# A minibinder along the sheet edge of an Acidilobus DUF98 protein

The surface our binder covers is the edge of a β-sheet in a DUF98 domain-containing protein from Acidilobus. An exposed strand offers backbone hydrogen bonds and a run of leucine and valine side chains, with an acidic residue at either end.

Target sequence: MPAYLLSPPDALRELERRSSIELVIPGSTASEELSIAGKSLRLVSGQPSSDQIGVERLYLTAPRSVLHLDRHLLARYAQETTETGIEFMFIYANTGDLLVLEGERYRVSIPRVRASMIFHTHPEGACGLSGKDIESALDLLTEGGLASGSVTKSCAALVYRVGVVNEDEYLSFKSGKAVSYRTLRIERVGL

Starting minibinder, 83 residues: EQLILLISARDDDDDDDDDRRFRIRIISSDGEIAVYEVRLPDDDGVEEFRFGDVTLVFKALDDNQMELTITRNGKPIILRFDP

Folding the sequences together gives this model.
Amino acid sequence: MPAYLLSPPDALRELERRSSIELVIPGSTASEELSIAGKSLRLVSGQPSSDQIGVERLYLTAPRSVLHLDRHLLARYAQETTETGIEFMFIYANTGDLLVLEGERYRVSIPRVRASMIFHTHPEGACGLSGKDIESALDLLTEGGLASGSVTKSCAALVYRVGVVNEDEYLSFKSGKAVSYRTLRIERVGL
Amino acid sequence: EQLILLISARDDDDDDDDDRRFRIRIISSDGEIAVYEVRLPDDDGVEEFRFGDVTLVFKALDDNQMELTITRNGKPIILRFDP
Repeated sequence: MPAYLLSPPDALRELERRSSIELVIPGSTASEELSIAGKSLRLVSGQPSSDQIGVERLYLTAPRSVLHLDRHLLARYAQETTETGIEFMFIYANTGDLLVLEGERYRVSIPRVRASMIFHTHPEGACGLSGKDIESALDLLTEGGLASGSVTKSCAALVYRVGVVNEDEYLSFKSGKAVSYRTLRIERVGL
Repeated sequence: EQLILLISARDDDDDDDDDRRFRIRIISSDGEIAVYEVRLPDDDGVEEFRFGDVTLVFKALDDNQMELTITRNGKPIILRFDP
């Protein structure tokens, strides 16, 4: 799977669209082929070449690459949130378009939408996620989204996935039980 | 090319209770390039706006919900807003 010319979010979208995928698993003793949801997944033991990018690394870098690329735009709207209390929602649609919705003072309504990422702005000093933010983020991630979170001028608080979120993991996380495999991540990053 | 659509719904103390107003701002990397204001009645109204290769269709749904469909190059993005 070539990811050499695509940004991490675009590379993940291309990877997840394909009907046949080959993954190199270092330290594995066997190769096998799986059929999952109409896709062919081939696991190959061996060492990745220097030209190959780990799939987990793509998931880890995808939200960070978007935040970095658009950091000035995000900071501009986060500053307006700080000054006015009006929050903005940035919707990165699967079409490649960016939609910015203006909310109300201290809240923004989340529409039903299929998107790769959704960020909303918070006032400076409020880099965090409410329970409702986390719940909305989980809903996005189970529908194929990559990340969701809040953004201040200097900080982002994210929920993102490093793989496919299965139903058991989603339900466990939503009910407050920890999933032993870390597909879902919550963290803060500097902008 | 990426275009940014800023869509605002305003609820203020204006004179007309039944009209919903939306502001659509179209923003390129170089800055804001267009502003439209849209009035939508409460009942089953539909408004369509076109500029360039982008079509916006606002549709009033039951229970004061609104559906916005944004289409570019034949690919729709569907947003549904609760009141």

All structures and binding effects here are computed, and none is measured.

At the outset, the binder's first strand pairs through Leu5 and Ile7 with the backbone of target Val100 and Glu102. Its C-terminal strand lays Ile77, Leu79 and Phe81 across a patch that includes target Leu99, Leu101 and Pro111. Each mutant is compared with the parent sequence, meaning the best design up to that point.

## The paired strand and the neighbouring hydrophobic patch

Introducing p.Leu5Met into the binder leaves its predicted affinity about the same. Leu5 rests against target Leu99. Methionine gives up that contact but adds a backbone hydrogen bond to target Leu98, while binder Ile4 leaves target Val100. The gains and losses may simply cancel, and the parent sequence stays as it is.

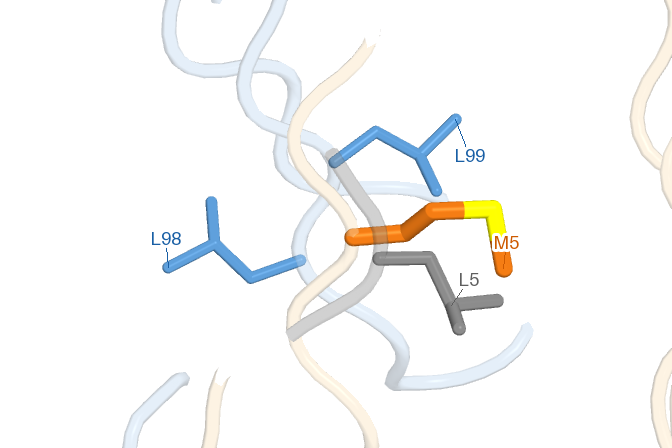
The p.Leu5Met change beside target Leu98 and Leu99, with the old side chain gray, the new one orange and target residues blue. In every panel, a dashed line is a polar contact in that particular model; the text goes by what most predictions agree on, which may be fewer bonds.

The binder with p.Phe81Ala should bind less avidly than the parent sequence. The phenylalanine ring covers target Leu101 and Pro111, and with alanine the model finds no reliable placement. A methyl group is probably too small to fill that hydrophobic space, so Phe81 stays.

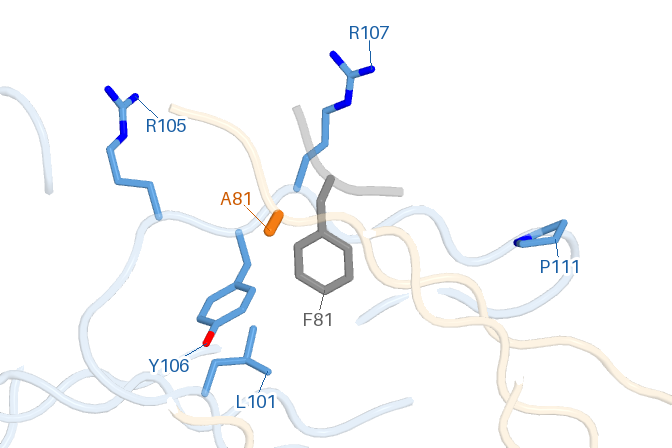
The p.Phe81Ala change among target Leu101, Tyr106 and Pro111.

Swap in p.Leu5Ile and p.Lys75Arg, and we get a stronger predicted binder. Ile5 keeps the contact with target Leu99 and pairs with both Leu98 and Val100, while binder Arg75 lies against target Thr95 as the lysine does. The pose shifts: binder Gln2 and Leu3 gain hydrogen bonds along target Gly96 to Leu98, though binder Ile4 and Leu6 lose some packing. A β-branched residue may steady the extended pairing, but the two changes cannot be separated. Both are carried forward.

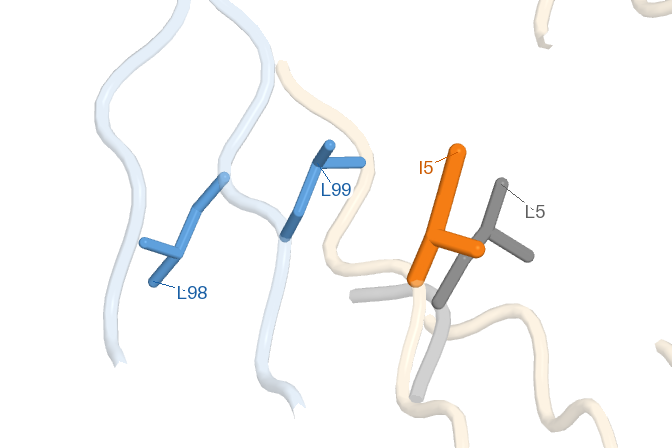
The p.Leu5Ile change beside target Leu98 and Leu99.

## Along the binder's C-terminal strand

When p.Pro76Ser is introduced, the modelled complex is far tighter. Pro76 only grazes target Arg112, whereas Ser76 makes a backbone hydrogen bond to target Asn94, and binder Asn73 gains one to the backbone of target Thr95. Proline has no amide hydrogen and restricts the chain, so the benefit likely comes from freeing the backbone more than from the serine hydroxyl. Ser76 joins the parent sequence.

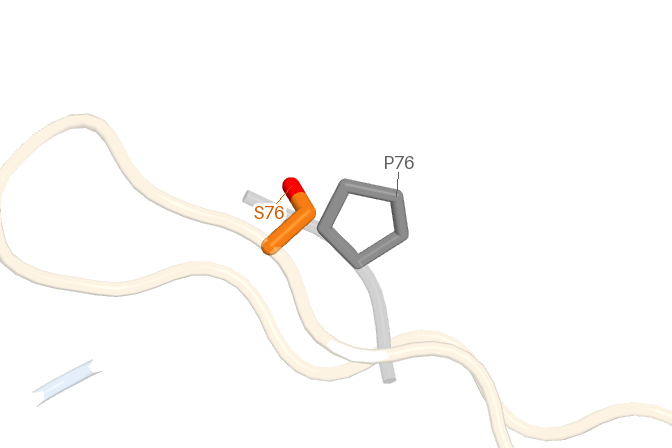
The p.Pro76Ser change, with no target residue near enough to be drawn.

For p.Arg75Leu with p.Arg80His, predicted binding is far lower. Leu75 still touches target Thr95 but no longer reaches Asn94, and the hydrogen bonds from binder Asn73 and Ser76 disappear. The backbone at binder position 80, by now paired with target Ser109, switches to Arg107, and binder Asp11 loses its salt bridge to target Arg105. Either change could be unsettling the strand, and neither is kept.

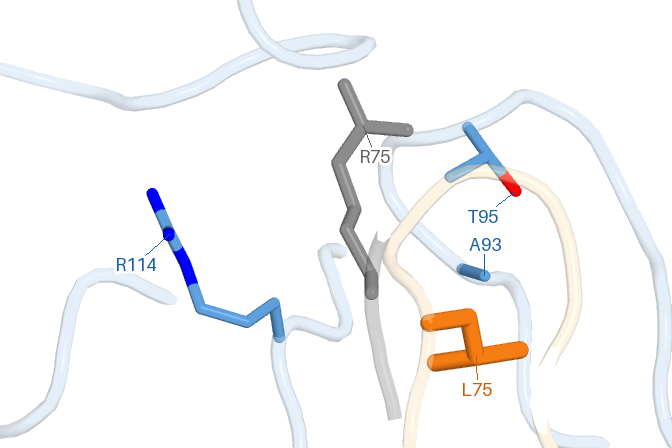
The p.Arg75Leu change near target Ala93, Thr95 and Arg114, with the old binder laid onto the new pose.

## The first strand and its flanks

The mutant carrying p.Gln2Asn and p.Asp11Trp should bind far less avidly than the parent sequence. Gln2 hydrogen bonds to the backbone of target Gly96, but the shorter asparagine holds no steady contact. Trp11 forfeits the salt bridge to target Arg105 and merely brushes Glu104 and Ser109. The binder shifts, gaining some packing at Ile77 and Leu79 but losing the backbone bonds of Leu3. Both ends of the first strand seem disturbed, and the pair is dropped.

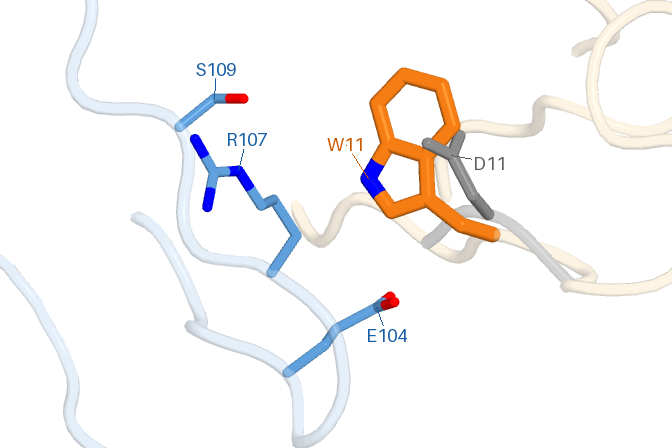
The p.Asp11Trp change near target Glu104, Arg107 and Ser109, with the old binder superposed on the new pose.

Introducing p.Leu3Ile and p.Arg80Leu sharply lowers predicted affinity. Ile3 still pairs with target Leu98, but only touches Asp97, where leucine makes a backbone hydrogen bond. Leu80 trades target Ser109 for Arg107 as its backbone partner, and binder Ser76 lets go of target Asn94. The resemblance to the His80 mutant casts suspicion on position 80, although neither mutant isolates it. We keep the parent sequence.

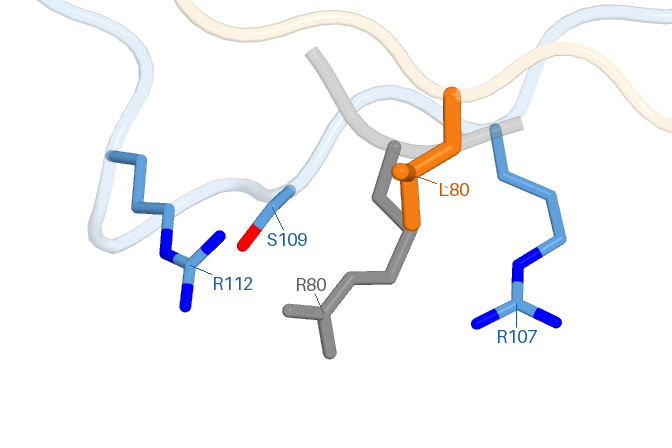
The p.Arg80Leu change beside target Arg107, Ser109 and Arg112.

The binder with p.Leu6Pro is expected to bind far less avidly. Leu6 sits against target Val100, between the binder's pairing residues Ile5 and Ile7, and proline leaves the model without a trustworthy pose. Its ring presumably distorts the strand just where it must lie flat against the target, so it is discarded.

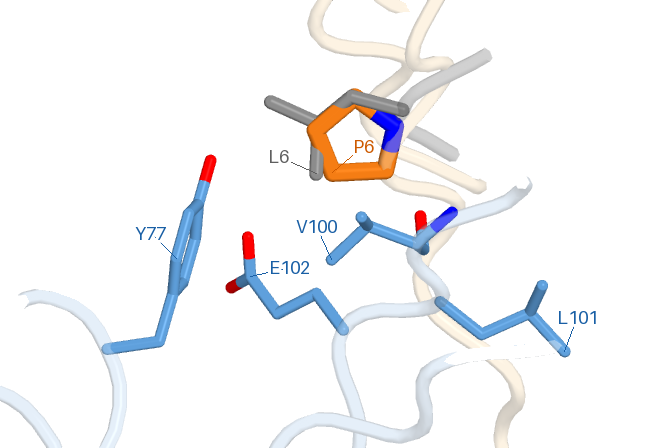
The p.Leu6Pro change near target Tyr77, Val100, Leu101 and Glu102.

## Around the target's acidic residues

Swap in p.Glu1Gln and p.Arg72Glu, and the design ends up a much weaker predicted binder. Binder residue 1 hardly reaches target Asp97 in either form. Arg72, however, forms a salt bridge with that aspartate, and glutamate puts a like charge beside it. Binder Asn73 and Arg75 also lose contacts with target Thr95 and Asn94, respectively. Repulsion is the likeliest explanation, though the charge reversal is not tested alone. Neither change is retained.

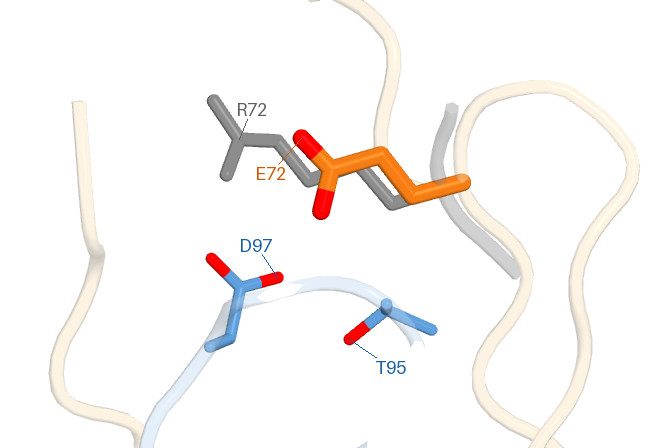
The p.Arg72Glu change beside target Thr95 and Asp97.

When p.Gln2Arg and p.Ile78Thr are introduced, the computed complex is tighter. Arg2 gives up the hydrogen bond to target Gly96, lies along Asp97 and Leu98, and reaches a salt bridge with Asp70 on a target helix. Binder position 78 stays marginal as either residue, and binder Pro83 gains contact with target Tyr106. The new ion pair is a plausible cause, but the changes arrive together and both enter the parent sequence.

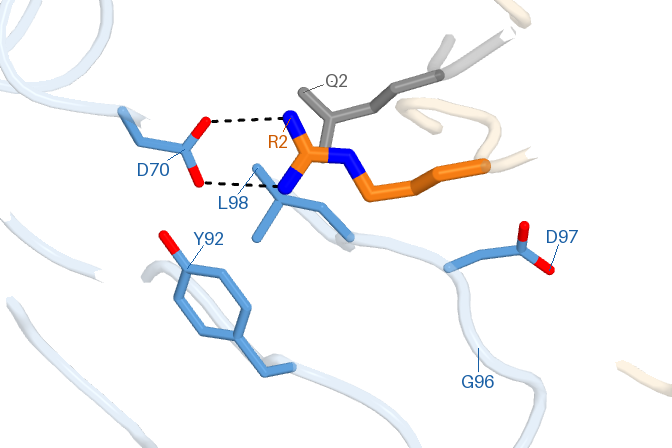
The p.Gln2Arg change among target Asp70, Gly96, Asp97 and Leu98.

For p.Ser8Arg, modelled binding is lower. Serine touches target Glu102, and arginine keeps that contact while forming salt bridges to both Glu80 and Glu102. Across the interface, though, binder Leu79 leaves target Ile110, and binder Arg80 loses its hold on target Ser109 and Pro111. Accommodating the long side chain may cost the C-terminal strand more than the salt bridges repay. Ser8 stays.

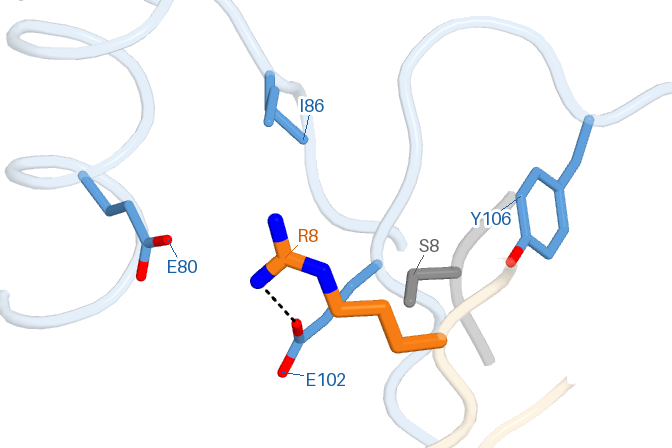
The p.Ser8Arg change near target Glu80, Ile86, Glu102 and Tyr106.

The mutant with p.Arg2Met and p.Leu79Val should bind less avidly than the parent sequence. Met2 still lies along target Asp97 and Leu98 but has no charge to offer Asp70. Leu79 nestles among target Leu99, Leu101 and Ile110, whereas the shorter valine only skims the leucines. Other contacts rearrange, including a new salt bridge from binder Glu67 to target Arg112. Both local losses could contribute, and the pair is set aside.

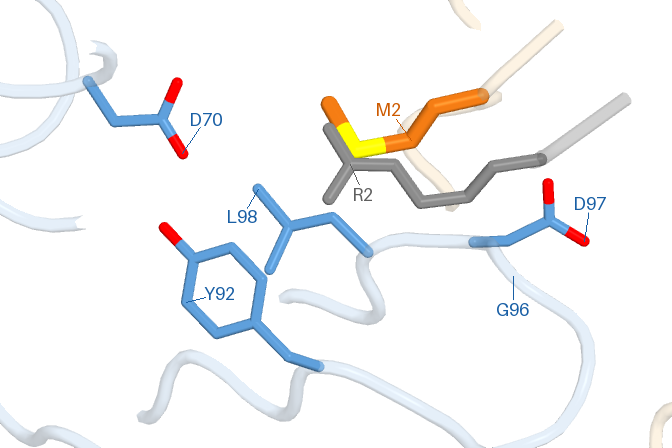
The p.Arg2Met change among target Asp70, Asp97 and Leu98.

Introducing p.Leu6Arg keeps predicted affinity about where it is. In the parent sequence, Leu6 now leans on target Tyr77. Arginine preserves that contact, hydrogen bonds to the tyrosine, touches target Val100 and forms a salt bridge with Glu102. The contacts do not explain the lack of gain, though the cost of desolvating a charge may offset them. Leu6 remains.

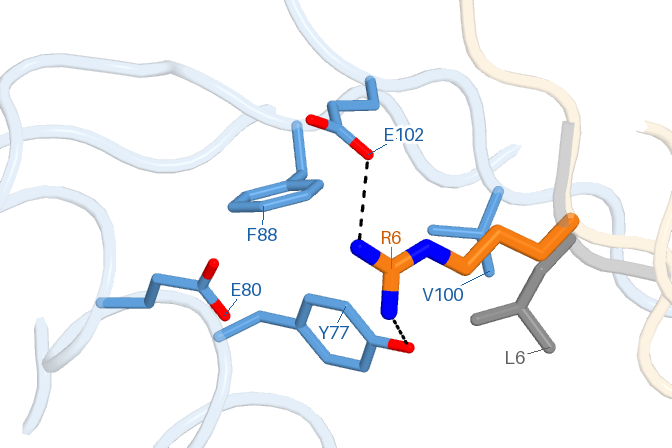
The p.Leu6Arg change near target Tyr77, Val100 and Glu102.

## The target loops at the rim

The binder with p.Ser76Tyr should bind about as avidly as the parent sequence. Tyrosine retains the backbone hydrogen bond to target Asn94 and adds packing and a hydrogen bond with Arg114. That such different side chains fare alike supports the idea that the backbone is what matters here. We stay with serine.

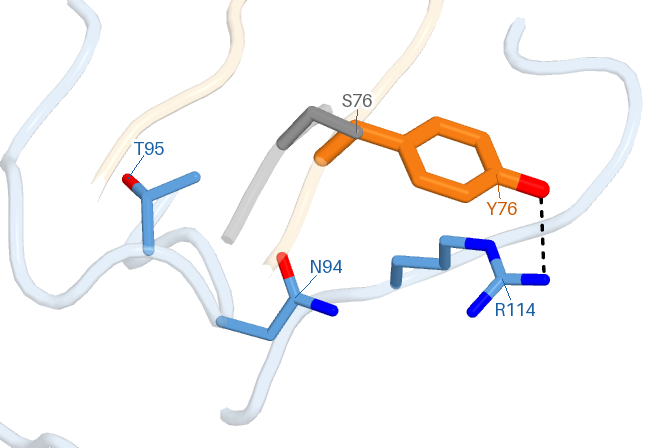
The p.Ser76Tyr change beside target Asn94, Thr95 and Arg114.

Swap in p.Asp11Phe, and the prediction is a stronger binder. The aspartate's salt bridge to target Arg105 gives way to a ring resting against target Tyr106, which in turn loses contact with binder Phe22 and Pro83. Aromatic packing may be worth more than an ion pair at this rim. The bulkier tryptophan tried earlier does not make this contact, although it comes with a second change and a different parent sequence. Phe11 is carried forward.

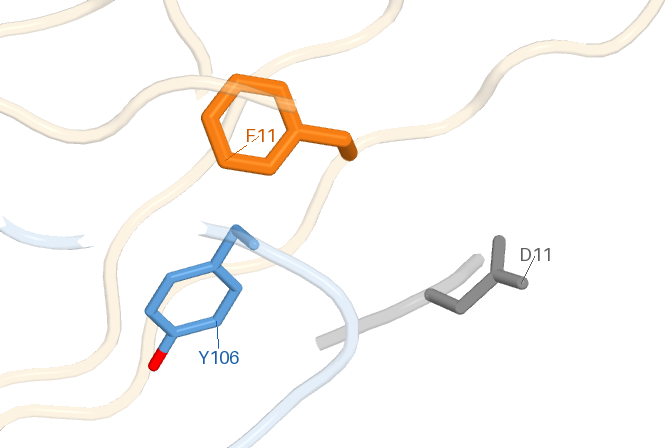
The p.Asp11Phe change beside target Tyr106, with the old binder laid onto the new pose.

When p.Phe11Leu and p.Arg80Tyr are introduced, the modelled complex is weaker. Leu11 touches target Arg105 instead of Tyr106. Tyr80 keeps the backbone bond to target Ser109, but its packing moves from Pro111 to that serine, and binder Ile77 loses target Ile110. Either change might account for the decline, and neither is adopted.

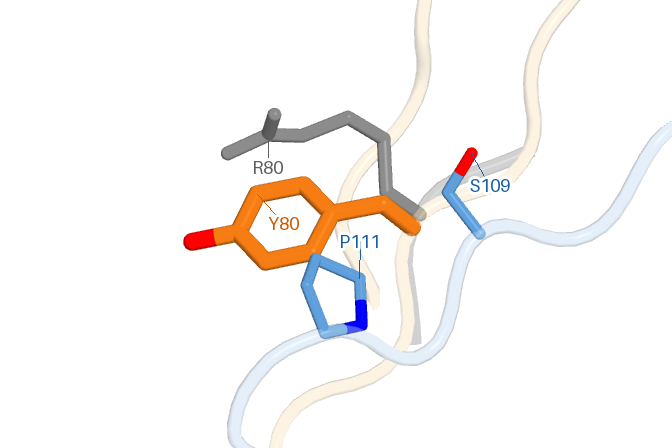
The p.Arg80Tyr change in the double mutant, beside target Ser109 and Pro111.

For p.Arg80Tyr alone, predicted binding is lower. Here the backbone partner moves from target Ser109 to Arg107, the Pro111 contact goes, and binder Phe11 comes off target Tyr106. A hydrogen bond from Tyr80 to target Arg112 and a salt bridge from binder Asp82 to target Arg107 apparently do not compensate. Both Tyr80 mutants lose the Pro111 contact but only this one changes partner, so arginine probably contributes more than strand alignment alone. Arg80 stays.

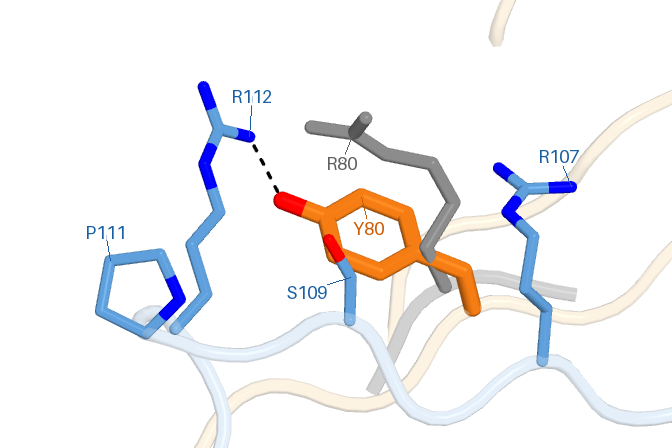
The p.Arg80Tyr change alone, among target Arg107, Ser109, Pro111 and Arg112.

## The interface as a whole

The best design carries p.Gln2Arg, p.Leu5Ile, p.Asp11Phe, p.Lys75Arg, p.Pro76Ser and p.Ile78Thr. It is predicted to bind far better than the starting design, and its interface is modelled with confidence.

Final sequence: ERLIILISARFDDDDDDDDRRFRIRIISSDGEIAVYEVRLPDDDGVEEFRFGDVTLVFKALDDNQMELTITRNGRSITLRFDP

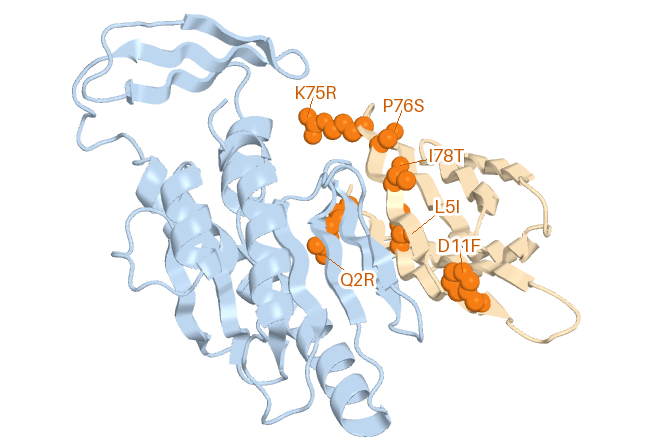
The whole final complex, with the target pale blue, the binder pale orange and side chains that differ from the start as orange spheres.

The predictions favor a binder that extends the target's sheet, pairing the backbone of binder positions 3, 5 and 7 with target Leu98, Val100 and Glu102. Isoleucine suits positions 5 and 7, and position 6 accepts leucine or arginine. Alongside, large hydrophobic side chains at binder positions 77, 79 and 81 cover the patch around target Leu101 and Ile110, while phenylalanine at position 11 meets target Tyr106.

Around that core, the models favor arginine at binder positions 2 and 72, facing target Asp70 and Asp97, and at 75 and 80, against target Asn94 and Pro111. Of these, only position 80 is tested by itself. Binder position 76 needs a backbone free to hydrogen bond with target Asn94, which serine and tyrosine both provide.

The predictions argue against proline at binder positions 6 or 76, smaller side chains at 81 and probably 79, a negative charge facing target Asp97, and arginine at position 8. On this surface, an extra salt bridge is not expected to help if it comes at the expense of the strands' pairing and packing.